Interviewer: The target is H/ACA ribonucleoprotein complex subunit 2, from Rhizopus.

Target sequence: MPKESKKEKKSKKSESSEVLRFQSPIAHPLADDKLAKKVFKTVKKASKVKHVRRGVKEVAKALRKGEKGLVVIAGDISPLDVISHMPVLCEDNNVPYIFVPSKEQLGEASSTKRPTSVTMIVLGGKNKDTKAAEDYKELYDECYAQAKDLDEKLVY

Starting minibinder: DDIYEIYVRLFERRVKKVRRKFRETKDKEYPRNALIILRRIYREAKRRAREDKKASKKERKRRKKYIKQMKEYIEIVEKLLQ

Co-folded model of the target and the binder:
Amino acid sequence: MPKESKKEKKSKKSESSEVLRFQSPIAHPLADDKLAKKVFKTVKKASKVKHVRRGVKEVAKALRKGEKGLVVIAGDISPLDVISHMPVLCEDNNVPYIFVPSKEQLGEASSTKRPTSVTMIVLGGKNKDTKAAEDYKELYDECYAQAKDLDEKLVY
Amino acid sequence: DDIYEIYVRLFERRVKKVRRKFRETKDKEYPRNALIILRRIYREAKRRAREDKKASKKERKRRKKYIKQMKEYIEIVEKLLQ
């Protein structure tokens, strides 16, 4: 069922209980609700064992150093300039990326109370700790594969 | 960094991928899906350029060049559907 018809119907009735969240025009691929929940869970588990890089500066540095993983970008960041270079940087380094709808949920998943624009899961962390990664590895592999598949199919 | 230059790099990558996929499969869904993405970014780039009242004349000229490149990429993909 298309989101536009639901939004249009609710606007016509003056109902304000569900407001569609702004998403950047570059937010592609964007995780649907099911995938976004899986991504947030994976980030949360990886964050608990310190296998994440948080923030644009840290993630850009990790990518330039050749670290591999999955980059998660908030699709509701304003101004857009904050994250606009992330997709190009990820693609140049052959690292898959995916947009999620909420910077607040990404922040919560990344173990912070502040909104977070970008988080990178680095599988095994800096020291390639595969034992610590066991708790999130299956979820990580699923999210990784789906992010790559969405990009290959050019799906919204 | 220049956001318009970033958009052109994204366009270049998308067009190369869709041309390859279309050549390999002859499936018109690849260029159709690509156009949805490219047109959204193109419209946003034009809107952003018009709304930036503080841009210098030199900067506006440079942005028009990048936006023209985006349009040219869109036209390449549109030809795949013809």

Designer: None of these binders has been made or tested, so every structure and binding effect is a prediction.

Interviewer: The first round substitutes the binder's Tyr7→Leu, Ile36→Arg, Leu38→Ala and Ile41→Phe. What happens?

Designer: Tyr7, in the first helix, rests on target Ile26 and Leu80; Ile41, in the second, on target Pro25 and Ile26. The others lack steady contacts. Predicted binding is essentially unchanged, so the starting design remains the running best. Phe41 keeps both partners, while the smaller Leu7 only grazes Ile26.

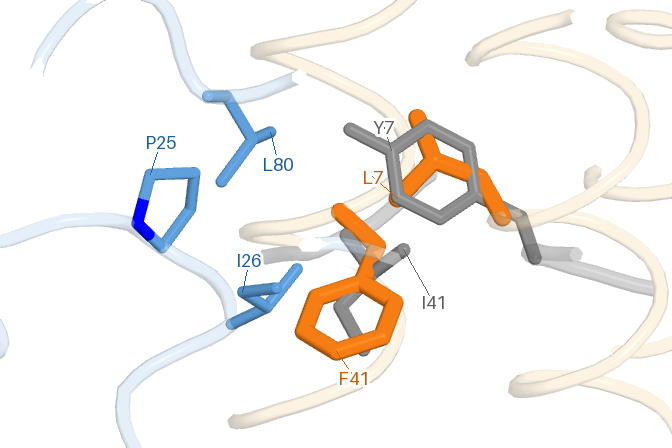
Ile41→Phe and Tyr7→Leu by target Pro25, Ile26 and Leu80, with old side chains gray, new ones orange and target residues blue. Throughout, dashed lines are the polar contacts of just the one model drawn; the text goes by what most predictions agree on, which may be fewer bonds.

Interviewer: And Ile36→Phe alone?

Designer: Ile36 has no regular partner on the target. The substitution is predicted to leave binding much as it is, and is dropped. The ring finds no partner either.

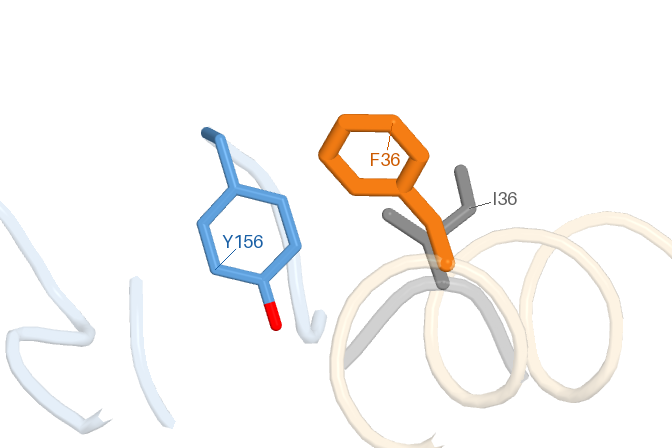
Ile36→Phe near target Tyr156.

Interviewer: What about Ile6→Leu, Val18→Ala, Thr25→Ser and Asn33→Ala?

Designer: Ile6 lies against the target's helical Ser84 and His85, Val18 and Asn33 against its Leu154, and Thr25 is free. Together they are predicted to impair binding. The variant cannot be placed reliably on the target, so the contacts offer no explanation.

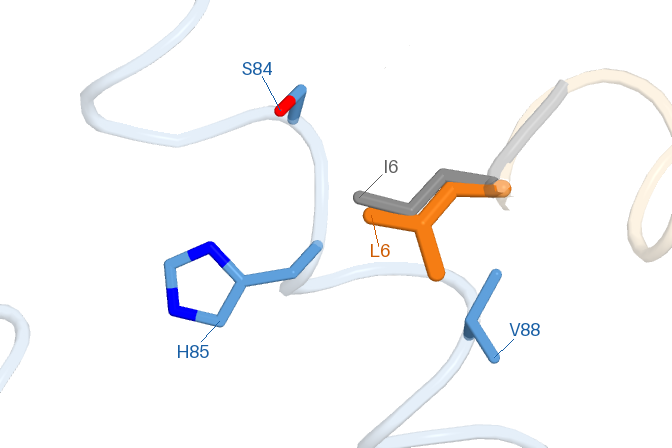
Ile6→Leu, overlaid on the earlier design's pose, with target Ser84, His85 and Val88.

Interviewer: Next come Asp1→Asn, Ile6→Met and Tyr30→Asn.

Designer: Asp1 is free, Ile6 meets target Ser84 and His85, and Tyr30 brushes target Glu152 and Leu154. Predicted binding hardly moves, and the running best stands. Asn30 hydrogen-bonds to the backbone of target Tyr156, but Met6 keeps only His85, so gains and losses may cancel.

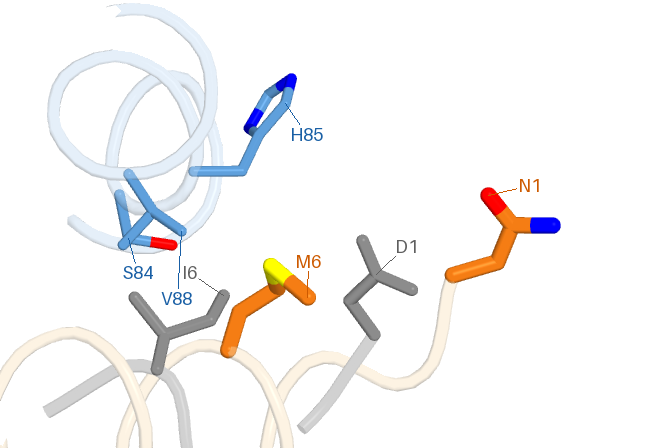
Ile6→Met and Asp1→Asn, with target Ser84, His85 and Val88.

Interviewer: How does Tyr7→Phe fare?

Designer: Tyr7 sits on the target's nonpolar Ile26 and Leu80. Removing its hydroxyl is predicted to improve binding, giving a new running best. Phe7 stays on Leu80. No added contact explains the gain, but this greasy patch probably prefers a ring without a polar tip.

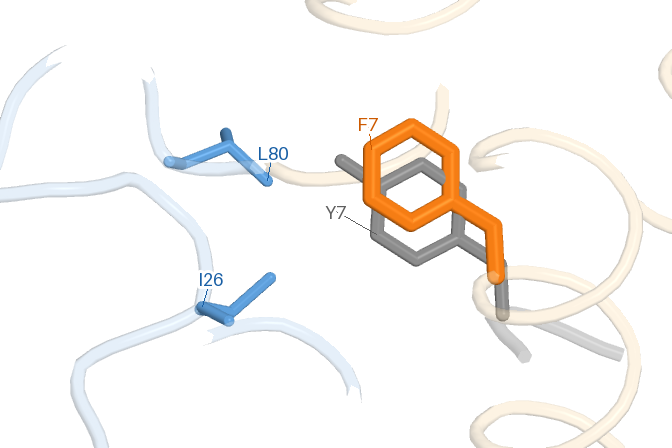
Tyr7→Phe beside target Ile26 and Leu80.

Interviewer: Then Arg9→Lys, Lys21→Arg and Glu44→Asp?

Designer: Arg9 and Lys21 form salt bridges with target Asp92 and Glu152 respectively, and Glu44 leans on target Pro25. Although all charges are preserved, the set is predicted to impair binding severely. Lys9 keeps its bridge, but Arg21 loses its own and the shorter Asp44 leaves Pro25. Side-chain reach and shape may matter as well as charge.

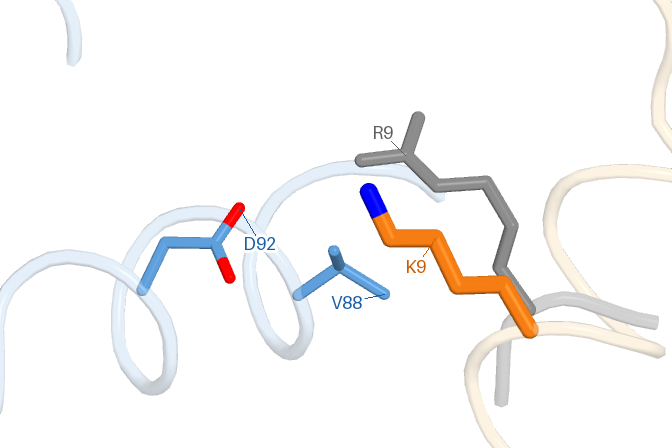
Arg9→Lys with target Val88 and Asp92.

Interviewer: What of Arg13→Lys, Val18→Ala, Ala34→Ile and Glu44→Gln?

Designer: Arg13 bridges target Glu91 and Asp92 and lies on Val88. Val18 and Ala34 skim target Leu154, and Glu44 meets Pro25. This combination, too, is predicted to impair binding greatly. Ile34 gains packing on Leu154, but Lys13 holds only Asp92 and Gln44 loosens from Pro25. Arginine's broad charged head may be better at spanning two acids.

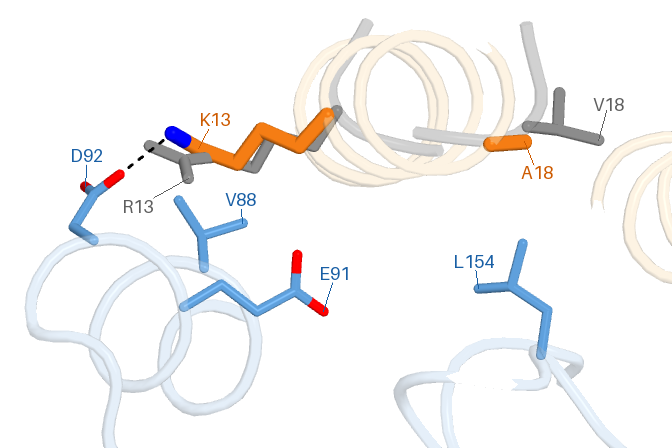
Arg13→Lys and Val18→Ala with target Val88, Glu91, Asp92 and Leu154.

Interviewer: Now Arg14→Lys, Lys21→Tyr and Ile36→His.

Designer: Arg14 bridges target Glu91 and hydrogen-bonds to Tyr97, Lys21 pairs with target Glu152, and Ile36 is unengaged. The three are predicted to improve binding and join the running best. Lys14 turns to target His28 and Leu154, while the binder's Lys17 picks up Glu91. Tyr21 lies on Glu152, and His36 both packs against and hydrogen-bonds to target Tyr156. Engaging the target's tail plausibly helps, though no substitution can be singled out.

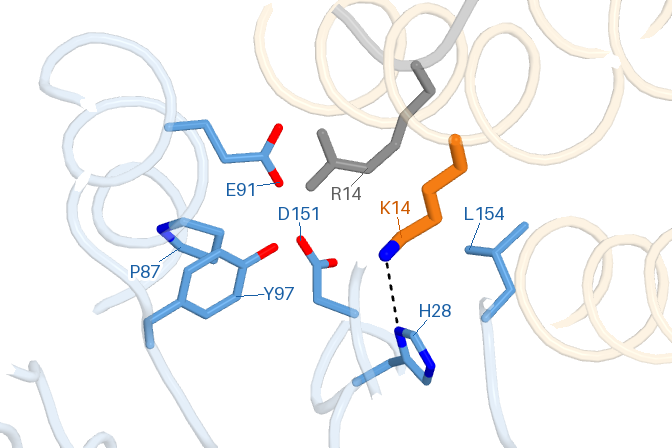
Arg14→Lys among target His28, Glu91, Tyr97 and Leu154.

Interviewer: And Arg9→Lys with Arg19→Ile, Tyr30→Ala and Arg63→Asn?

Designer: Arg9 contacts target Val88 and Asp92, and Tyr30 rests on target Lys153. Arg19 and the third helix's Arg63 have no steady target contacts. This set is predicted to improve binding, so it is carried forward. Lys9 retains only Val88 and Ala30 makes little contact, but the binder's Arg40 and Ile41 settle onto target Pro25. The cause is unclear, though Lys9 is evidently tolerable here.

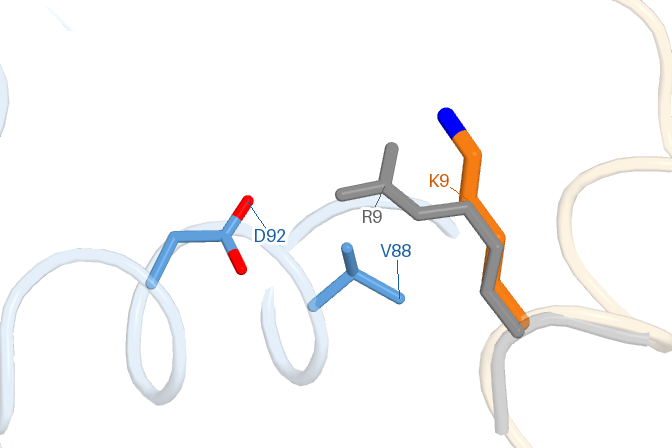
Arg9→Lys beside target Val88 and Asp92.

Interviewer: What follows from Ile6→Val, Arg13→Asn, Lys17→Arg and Ile37→Ala?

Designer: Ile6 covers target Ser84 and His85. Arg13 bridges target Glu91 and Asp92, Lys17 bridges Glu91 and Asp151, and Ile37 touches His28 and Tyr156. The round is predicted to impair binding sharply. Asn13 offers only a hydrogen bond to Glu91, Arg17 keeps only Asp151, and the smaller Val6 and Ala37 each lose a histidine contact. Thinner charge pairing and packing probably both contribute.

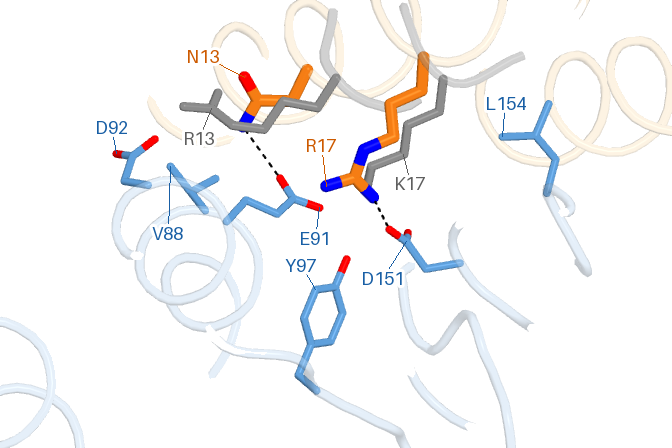
Lys17→Arg and Arg13→Asn with target Glu91, Asp92 and Asp151.

Interviewer: Take Ala30→Lys, Asn33→His and Arg48→Asp.

Designer: Ala30 grazes target Lys153 and Leu154, Asn33 hydrogen-bonds to the Leu154 backbone and meets Tyr156, and Arg48 pairs with target Asp81. These substitutions are predicted to impair binding heavily. The binder shifts. Lys30 gains a hydrogen bond to the Lys153 backbone, but His33 loses the one to Leu154, and Asp48 cannot pair with another acid, a likely contributor.

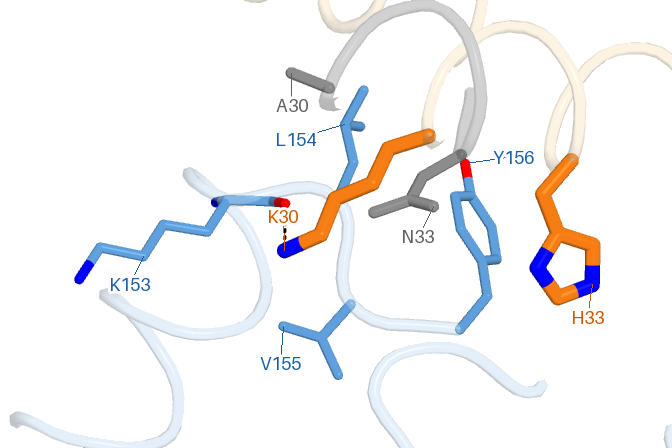
Ala30→Lys and Asn33→His along target Lys153, Leu154, Val155 and Tyr156.

Interviewer: How about Ile6→Thr, Arg13→Leu, Lys17→Glu and Arg40→Glu?

Designer: Ile6 sits on target Ser84 and His85, Arg13 and Lys17 hold the target's acidic cluster, and Arg40 touches Pro25 and hydrogen-bonds to the Gln23 backbone. The changes are predicted to impair binding by a wide margin. Leu13 packs but forms no salt bridges, Thr6 loses His85, and Glu40 disengages. Glu17 sits near Glu91 and Asp151, probably repelling them.

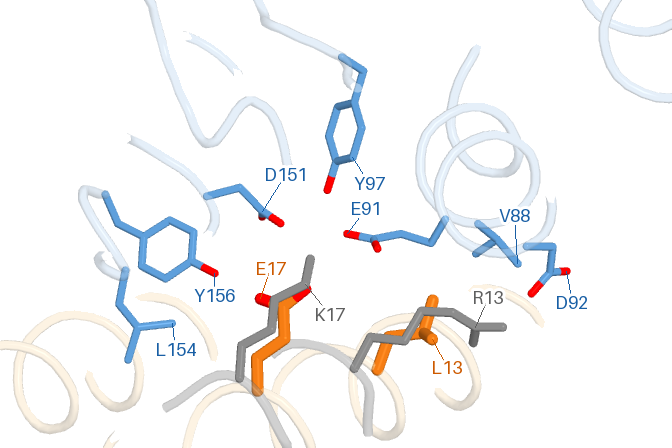
Lys17→Glu and Arg13→Leu with target Val88, Glu91, Asp92 and Asp151.

Interviewer: And Tyr21→Gln, Ala30→Leu, His36→Tyr and Ile37→Arg?

Designer: Tyr21 rests on target Lys153, which Ala30 brushes. His36 and Ile37 press on target Tyr156, with Ile37 also meeting His28. Together these are predicted to impair binding substantially. Gln21 hydrogen-bonds to the backbone of target Glu152, but Tyr36 loses contact and Arg37 hardly reaches either partner. The looser fit around Tyr156 may be responsible.

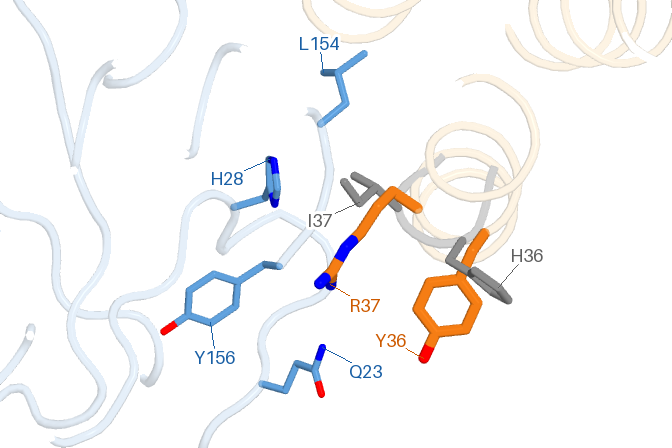
Ile37→Arg and His36→Tyr near target His28 and Tyr156.

Interviewer: What does Arg48→Glu do by itself?

Designer: Arg48, in the second helix, forms a salt bridge with target Asp81. Reversing its charge is predicted to impair binding drastically. Glu48 finds no partner, and the binder's Asn33 and Arg40 lose their hydrogen bonds to the target's backbone. The bridge seems to anchor the whole helix, which fits the earlier result with Asp48.

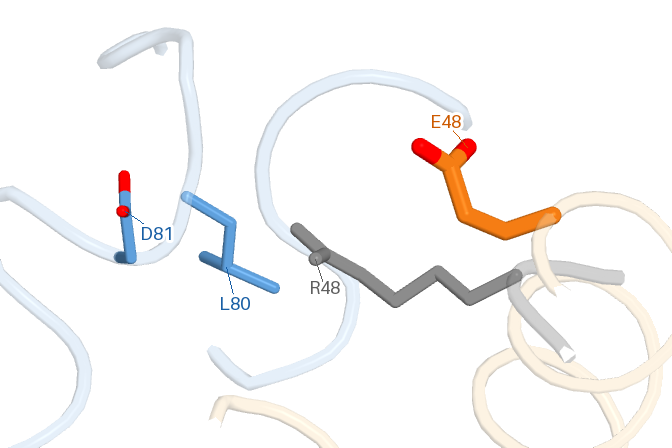
Arg48→Glu by target Leu80 and Asp81.

Interviewer: And Phe22→Tyr?

Designer: Phe22, in the first helix, has no lasting target contact. No appreciable change in binding is predicted, and the running best stays. Tyr22 is equally uninvolved, so its hydroxyl probably has little to affect.

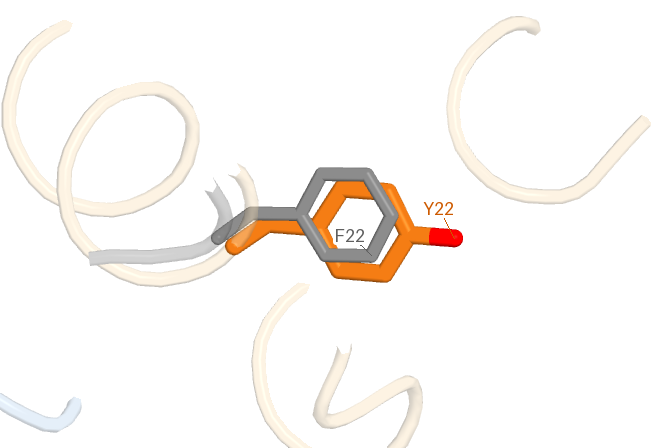
Phe22→Tyr, with no target residue close enough to draw.

Interviewer: What about Lys17→Tyr?

Designer: Lys17 bridges target Glu91 and Asp151. This single substitution is predicted to impair binding greatly. Tyr17 packs against target Glu152 and Leu154 and hydrogen-bonds to the Glu152 backbone, but that apparently cannot replace a positive charge between two acids.

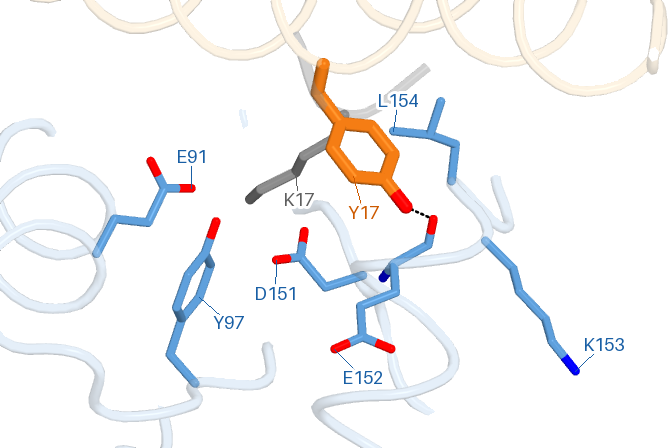
Lys17→Tyr with target Glu91, Asp151, Glu152 and Leu154.

Interviewer: Which design comes out best overall?

Designer: The one from round nine, carrying Tyr7→Phe, Arg9→Lys, Arg14→Lys, Arg19→Ile, Lys21→Tyr, Tyr30→Ala, Ile36→His and Arg63→Asn. It is predicted to bind far better than the start, with a confidently modelled interface.

Final sequence: DDIYEIFVKLFERKVKKVIRYFRETKDKEAPRNALHILRRIYREAKRRAREDKKASKKERKRNKKYIKQMKEYIEIVEKLLQ

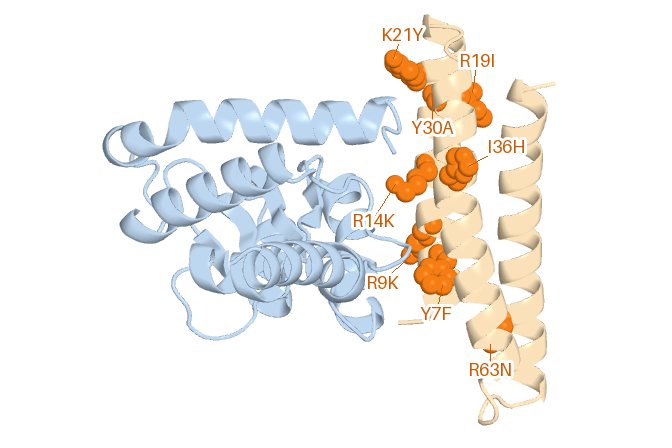
The final complex, with the target pale blue, the binder pale orange and side chains differing from the start as orange spheres.

Interviewer: So what does this target want from a binder?

Designer: The predictions favor positive side chains facing its acids: Lys17 between target Glu91 and Asp151, and Arg48 at Asp81, both supported by single substitutions. Arg13 across Glu91 and Asp92 looks valuable too, though it only changes in groups.

They also favor nonpolar packing, with Phe7 on target Ile26 and Leu80. The binder's Ile6 covers Ser84 and His85, Leu10 meets Ile26, Pro87 and Val88, and Ile41 sits on Pro25 and Ile26.

At the target's tail, the favored design has the binder's Tyr21 on Lys153, Asn33 hydrogen-bonding to the Leu154 backbone, and His36 and Ile37 against Tyr156. Its Lys14 and Arg40 add hydrogen bonds to target His28 and Gln23, though these roles rest on grouped changes.

The predictions argue against acids at binder positions 17 and 48, against trading salt bridges for extra packing, and against assuming that a substitution is harmless because it keeps the charge.